We start with an antibody Fv that sits against a helix and the adjoining loop of a helix-turn-helix type 11 domain-containing protein from Aquimarina. Every structure and binding outcome here comes from a prediction model, and none is measured.

Here is the target: MDCMIKHIKIIERMDQLIRLQATGAPEKFAKRLEISRTKLYRMIKLMRAFNAPIEYDIAIQSYVYTEAVGFSFGFYIRR

And here is the starting design: VH: QVELVQSGAEVKKPGESLKISCKGSGYTFTSYFLGWVRQAPGKGLEWMGIISFDFNVARYSPSFQGQVTISADKSISTAYLQWSSLKASDTAMYYCARGLRYRSDSVFAYWGQGTLVTVSS VL: DIALTQPASVSGSPGQSITISCTGTSSNIGAGDSVSWYQQHPGKAPKLMIYEVSKRPSGVSNRFSGSKSGNTASLTISGLQAEDEADYYCSSPEKYKPLVVFGGGTKLTVL

Backbone model:
Amino acid sequence: MDCMIKHIKIIERMDQLIRLQATGAPEKFAKRLEISRTKLYRMIKLMRAFNAPIEYDIAIQSYVYTEAVGFSFGFYIRR
Amino acid sequence: QVELVQSGAEVKKPGESLKISCKGSGYTFTSYFLGWVRQAPGKGLEWMGIISFDFNVARYSPSFQGQVTISADKSISTAYLQWSSLKASDTAMYYCARGLRYRSDSVFAYWGQGTLVTVSS
Amino acid sequence: DIALTQPASVSGSPGQSITISCTGTSSNIGAGDSVSWYQQHPGKAPKLMIYEVSKRPSGVSNRFSGSKSGNTASLTISGLQAEDEADYYCSSPEKYKPLVVFGGGTKLTVL
């Protein structure tokens, strides 16, 4: 599998849990994604480099988006 | 074609349990959230909650938190809405709905036909 | 329970234009460009008519248009037709929460 496609698929799964405010703490989040915690931090850094407004909310123990954002990757048919 | 097919109408008594279903087809189920919307007779639409099929993780409107369970079985592309003990006030039409776009959590473009639940003594 | 405020009913004659308002707060309507509008005929599921304030899904007539100013969104139906007689609901996400709110609904009557 292409490395870029693998990263996009991980981001897609991260987006689901962040948007639902259901990631858990970093260790739990990484476990649910089946990646290392080091990989998780790298992926969060990557998402922030693309202007994802991600922060960790201690009170609910979840990463959250601090602004309204959408995530989309791919081509769509123009009419 | 994106299609959401819900289970049939139910007539129940207070205190009984119930699980209704919404089966999706024509799209990649793990790529979209699915929501549940309630409409009491003669009343407006109420957002109940939303679920991720991939993780089987749901979030609920405060009004419905602890009142119902939203779940999914991705192996059969089906979401569920479940009550452990029905009340007369649960009498309503229940719709499932899928987002317009990939990971959309707030724009519902595709709707099931609805499941009428009637709870009366 | 948080709900967006809509007029209970509006009416118009065939060929006229009508506007349905939807008023919320800075935490929902005013927080971003995610307002949606749904049409519901009696006994039918809702149908998405407008999303992201002003965008129409494929297959929705350009007689339907949407706008927003501050905490108030508007749905305008031009060239009113008998088939437009239905209930109309606005919706918006809440800011920073996986929570969606609907308006109370507006019954449109075509006279």
């Amino acid at each position: 599998m292409d490395c870029m496609i693998k990263h996009i698929k991980i981001i897609e799964r991260m987006d689901q849990l962040i948007r639902l405010q259901a990631t858990g703490a970093p260790e739990k989040f990484a476990k649910r994604l089946e990646i290392s915690r080091t990989k998780l931090y790298r992926m969060i850094k990557l998402m922030r480099a693309f202007n994802a407004p991600i922060e960790y909310d201690i009170a609910i123990q979840s990463y959250v988006y601090t602004e309204a954002v959408g995530f989309s990757f791919g081509f769509y048919i123009r009419r | 074609q994106v299609e959401l097919v819900q289970s049939g109408a139910e007539v129940k008594k207070p205190g009984e349990s119930l699980k209704i279903s919404c089966k999706g087809s024509g799209y990649t189920f793990t790529s979209y959230f699915l929501g549940w919307v309630r409409q009491a007779p003669g009343k407006g639409l109420e957002w109940m909650g939303i679920i991720s099929f991939d993780f089987n993780v749901a979030r609920y409107s405060p009004s419905f938190q602890g009142q119902v369970t939203i779940s999914a079985d991705k192996s059969i592309s089906t979401a569920y809405l479940q009550w452990s003990s029905l009340k007369a006030s649960d009498t309503a039409m229940y719709y499932c709905a899928r987002g317009l776009r990939y990971r959309s959590d707030s724009v519902f473009a595709y709707w099931g036909q609805g499941t009428l639940v009637t709870v009366s003594s | 329970d948080i709900a967006l405020t809509q007029p209970a009913s509006v009416s118009g004659s065939p060929g006229q234009s009508i506007t349905i308002s939807c008023t919320g707060t800075s935490s929902n309507i005013g927080a971003g460009d995610s307002v949606s509008w749904y049409q519901q005929h009696p006994g039918k599921a809702p149908k998405l008519m407008i999303y992201e304030v002003s965008k129409r899904p494929s297959g929705v007539s350009n007689r339907f248009s949407g706008s927003k100013s501050g905490n108030t969104a508007s749905l305008t139906i031009s060239g009113l037709q008998a088939e437009d007689e239905a209930d109309y609901y606005c919706s918006s996400p809440e800011k920073y929460k996986p929570l969606v709110v609907f308006g109370g609904g507006t019954k449109l009557t075509v006279l």

Binder residues carry H: or L: for the heavy or light chain, numbered sequentially along each, and target residues have no prefix.

The heavy chain makes most of the contacts. H:Phe33 lies against Gln16, Arg19 and Leu20, while H:Ser52 and the backbone of H:Thr30 hydrogen-bond to Gln16. H:Asp54 forms a salt bridge with Arg13, and H:Phe55 packs beside it. CDR-H3 reaches Glu12, Gln16 and Arg19, and CDR-L3 meets the end of the helix around Leu20 and Gln21. This is our first template, meaning the best design so far, on which each new design is built and against which it is judged.

Let's begin with H:F33N and H:D54W together. This variant is predicted to leave the binder far less able to bind the target. Asparagine removes the ring covering Gln16, Arg19 and Leu20, and tryptophan removes the charge that pairs with Arg13. Either loss could matter, but the variant cannot be placed reliably on the target, and we cannot divide the blame.

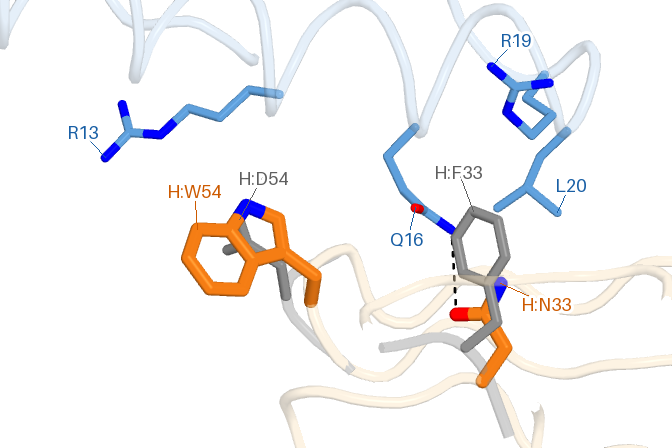
H:F33N and H:D54W are shown near Arg13, Gln16, Arg19 and Leu20, with old side chains gray, new ones orange and target residues blue. Here and below, any dashes link polar atoms that lie close in one sampled model; the text follows the consensus of the predictions, so the two can differ.

Introduced into CDR-H3, H:R103D gives an improved predicted affinity. The arginine lies along Glu12 and Gln16 and hydrogen-bonds to the Glu12 backbone. The aspartate instead rests against Phe71 and bonds to its backbone, while H:Phe55 loses touch with Gln16. A shorter side chain without a positive charge may be easier to accommodate beside this arginine-rich helix. We carry it forward.

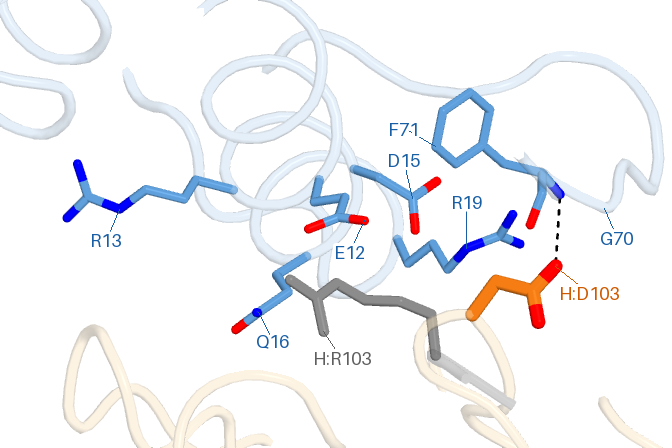
H:R103D is shown among target residues including Glu12, Gln16, Arg19 and Phe71.

In the presence of L:Y96G, modelled binding appears essentially unaffected. This CDR-L3 tyrosine leans on Thr66, but its hydrogen bond to Gln21 comes from the backbone, so glycine keeps it. The ring seems dispensable, and the template stays as it is.

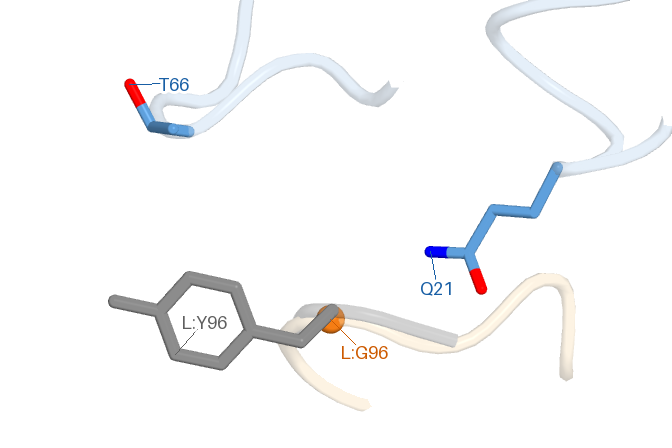
L:Y96G is shown beside Gln21 and Thr66.

Grafting L:P98V onto the template is expected to improve its grip on the target. Proline and valine both sit against Leu20 and Gln21, so the contacts alone don't explain the gain. Perhaps the branched valine fits the leucine better, or the loop benefits from losing proline's constraint. The valine joins the template.

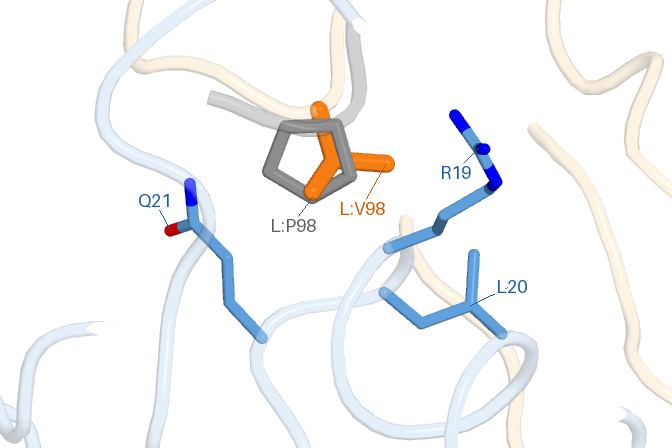
L:P98V is shown with Arg19, Leu20 and Gln21.

Now take H:D54Y with H:R59I, both in CDR-H2. The pair is predicted to leave the binder less able to bind. Tyrosine still touches Arg13 but cannot form the salt bridge. Isoleucine stays against Leu20 but gives up the arginine's hydrogen bonds to the backbone of Leu20 and Gln21. New packing between H:Val57 and Leu17 apparently doesn't make up for the polar losses, and we keep neither substitution.

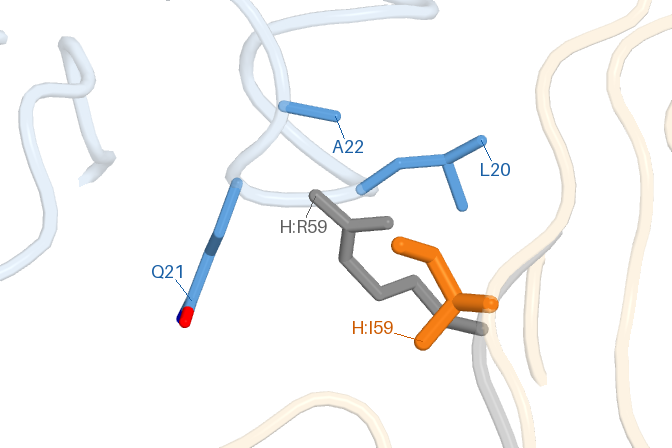
H:R59I is shown with Leu20, Gln21 and Ala22.

Introduced together, H:R59F and L:K97H give a severely compromised predicted affinity. Phenylalanine cannot reproduce the arginine's bonds to the target backbone, and histidine replaces a lysine that only grazes Gln21. No dependable arrangement of the complex emerges, so the cause remains open and the template stands.

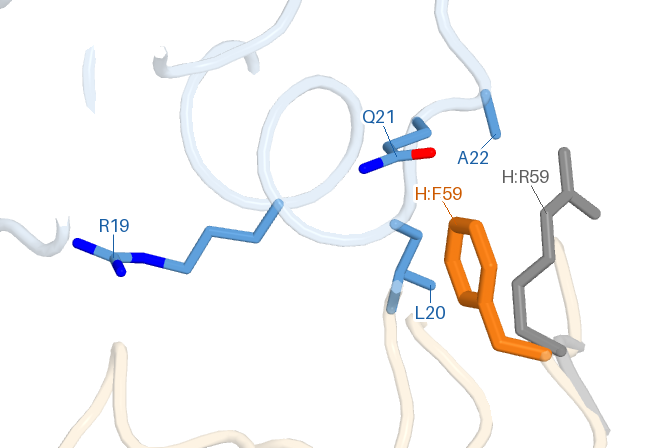
H:R59F is laid onto the template's pose near Arg19, Leu20, Gln21 and Ala22.

With H:Y102R and L:Y96G both present, modelled binding appears enhanced. In the current template H:Tyr102 hardly reaches Glu12, whereas the long, positive arginine forms a salt bridge with it. The glycine again preserves the backbone bond to Gln21. Since glycine alone makes little difference on an earlier template, the salt bridge is the likelier source of the gain. Both substitutions go forward.

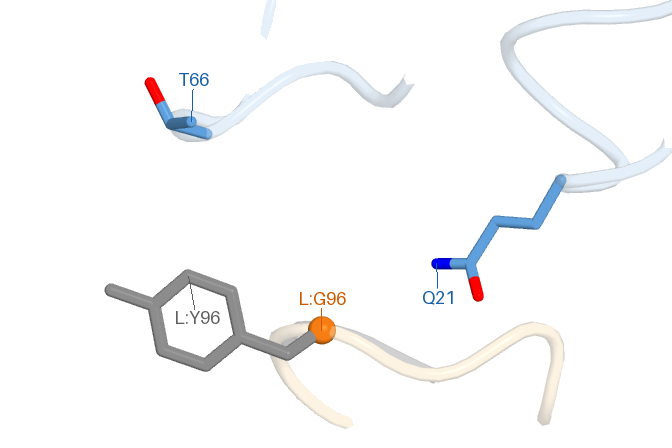
L:Y96G is shown with Gln21 and Thr66.

Grafting on H:F53P and H:D103S is predicted to tighten the grip. Neither residue at H:53 makes a lasting target contact. H:Asp103 by now has a salt bridge to Arg19 as well as its bond to the Phe71 backbone. Serine gives up both, while keeping a backbone hydrogen bond to Arg19 and the packing against Phe71. Elsewhere, H:Arg59 gains contact with Ala22, and the framework's H:Lys74 comes near the like-charged Arg13. These contacts don't readily explain an improvement. Loop shape may be involved, but we cannot credit either substitution alone, and the template takes both.

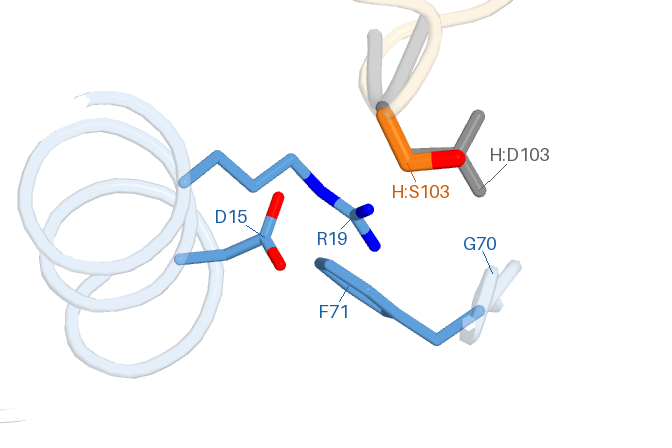
H:D103S is shown with Asp15, Arg19, Gly70 and Phe71.

What about H:R59I by itself? This variant is expected to leave the binder about as able to bind as before. The bonds to the Leu20 and Gln21 backbone go, along with the Ala22 contact, and hydrophobic packing against Leu20 plausibly compensates. That points to H:D54Y as the costly half of the earlier pair, although the template has since changed. We stay with arginine.

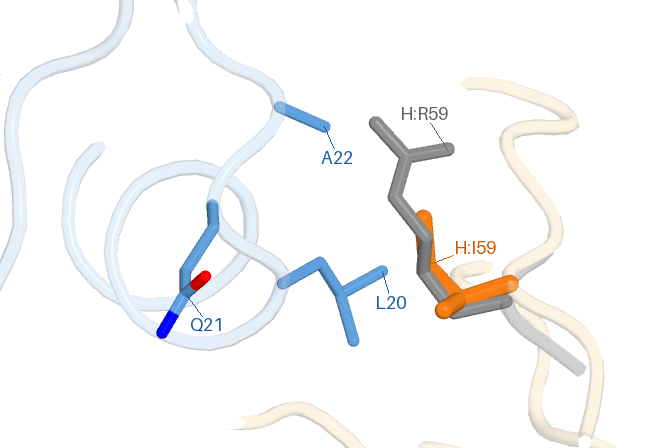
H:R59I is shown beside Leu20, Gln21 and Ala22.

Introduced into CDR-H2, H:F55W gives a predicted affinity that is roughly conserved. Phenylalanine nestles among Arg13, Leu17 and Arg32. Tryptophan keeps those neighbours, reaches Leu33 and hydrogen-bonds to the Arg13 backbone, while H:Val57 meets Leu20. There seems to be room for a larger ring, but the added contact brings no clear benefit, so phenylalanine remains.

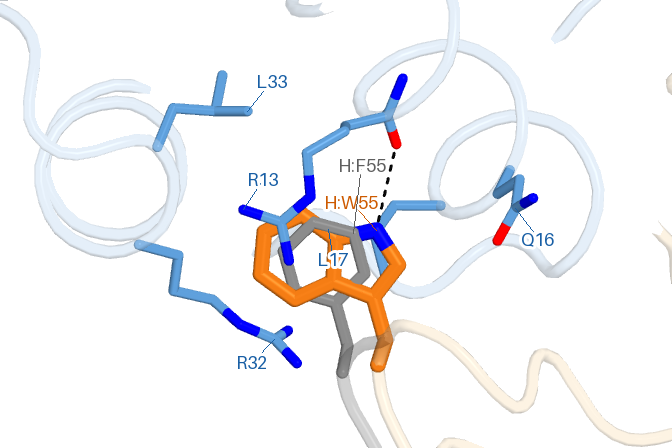
H:F55W is shown among Arg13, Gln16, Leu17, Arg32 and Leu33.

In the presence of H:D54E and H:S103L, computed binding appears diminished. Glutamate preserves the Arg13 salt bridge, and H:Lys74 is no longer close to that arginine. Leucine, however, loses the Phe71 contact and the backbone bond to Arg19, lying instead along Glu12, Asp15 and Gln16. A greasy side chain on that polar surface is a reasonable suspect, though the longer acid could also contribute. Neither is kept.

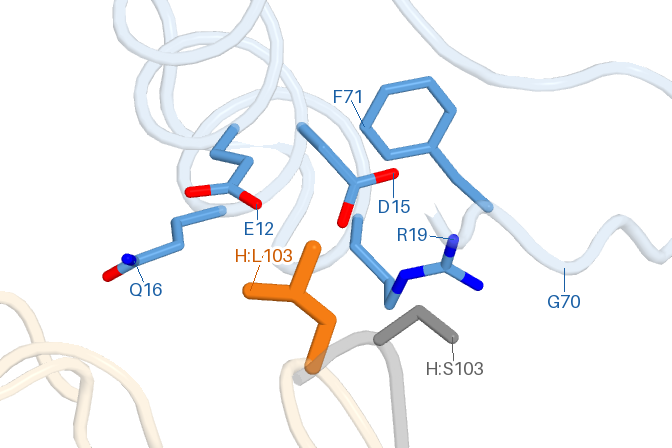
H:S103L is shown near Glu12, Asp15, Gln16, Arg19 and Phe71.

Grafting H:S103I alone onto the template loosens its predicted grip. Isoleucine presses against Asp15 and Arg19 and, like leucine, loses both the Phe71 contact and the backbone bond to Arg19. Here the substitution is isolated, which supports the idea that bulk at this position displaces the loop from a better arrangement. Serine stays.

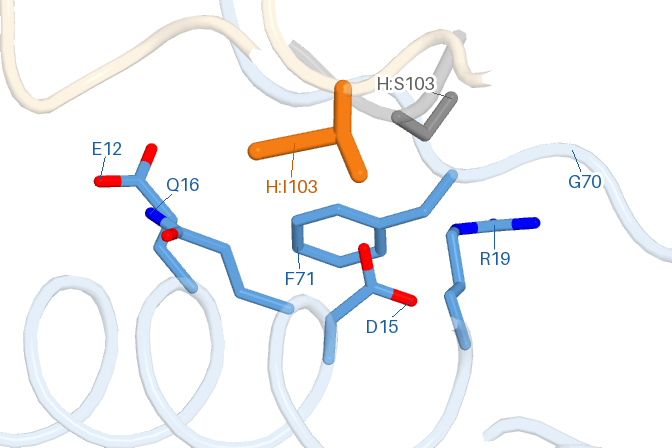
H:S103I is shown among target residues including Asp15, Arg19 and Phe71.

The H:R59E variant is predicted to leave the binder less able to bind. Glutamate touches Leu20 but loses Ala22 and the bonds to the target backbone, although H:Ser103 gains a hydrogen bond to Asp15. Remember that isoleucine loses the same contacts at little cost. The trouble is therefore more likely a negative charge placed beside a leucine and backbone carbonyls. We keep the template.

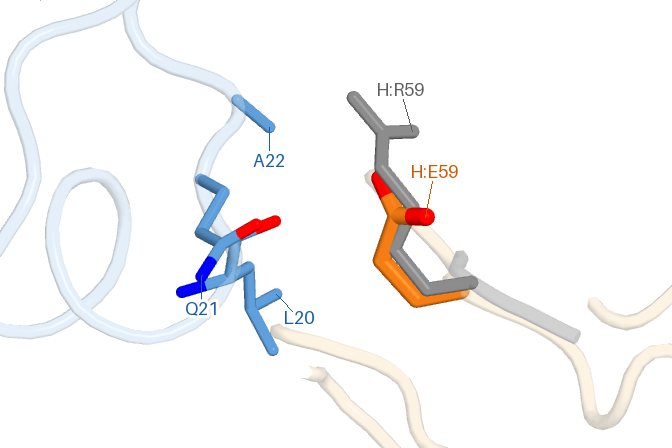
H:R59E is shown with Leu20, Gln21 and Ala22.

Introduced into CDR-H3, H:V107A gives much the same computed affinity. Neither valine nor alanine engages the target consistently, so trimming the side chain presumably changes little at the interface. We leave the valine in place.

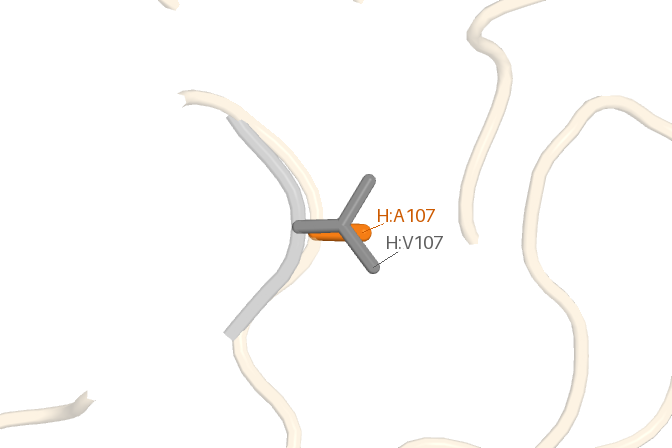
H:V107A is shown with no target residue near enough to draw.

With L:S58Q in CDR-L2, modelled binding appears unaffected. Serine has no stable contact with the target, and the longer glutamine finds none either, so it is not adopted.

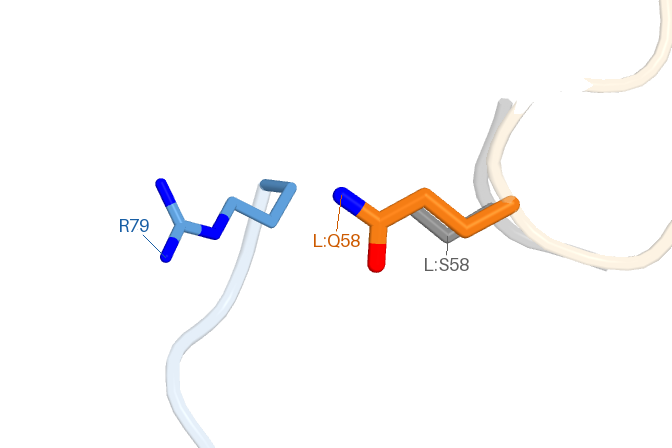
L:S58Q is shown with the target's Arg79.

The best design of the series thus carries H:F53P, H:Y102R, H:R103S, L:Y96G and L:P98V. It is predicted to bind far better than the start, and its interface is modelled with confidence.

Here is its sequence: VH: QVELVQSGAEVKKPGESLKISCKGSGYTFTSYFLGWVRQAPGKGLEWMGIISPDFNVARYSPSFQGQVTISADKSISTAYLQWSSLKASDTAMYYCARGLRRSSDSVFAYWGQGTLVTVSS VL: DIALTQPASVSGSPGQSITISCTGTSSNIGAGDSVSWYQQHPGKAPKLMIYEVSKRPSGVSNRFSGSKSGNTASLTISGLQAEDEADYYCSSPEKGKVLVVFGGGTKLTVL

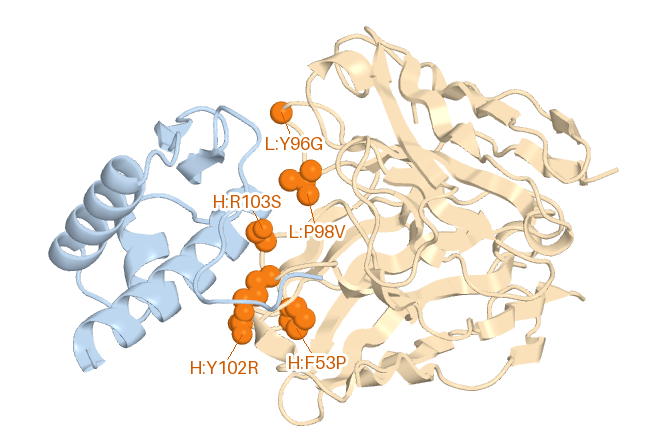
The whole final complex is shown with the target pale blue, the binder pale orange and the side chains that differ from the start as orange spheres.

So what does this target want? The predictions favor complementary charges along its helix, with an acid at H:54 facing Arg13 and an arginine at H:102 facing Glu12. The favored designs keep H:Phe33 over Gln16, Arg19 and Leu20, the hydrogen bonds from H:Thr30 and H:Ser52 to Gln16, and an aromatic ring at H:55, where phenylalanine is enough. At H:103 they have a small polar residue that stays against Phe71, the best being serine accompanied by proline at H:53.

Where the helix ends, the predictions favor valine at L:98, need only the backbone at L:96, and accept either arginine's hydrogen bonds or isoleucine's packing at H:59. They argue against glutamate at H:59 and against arginine or bulky aliphatic residues at H:103. More tentatively, because the evidence comes from paired substitutions, they also discourage removing the ring at H:33 or placing one at H:54 or H:59.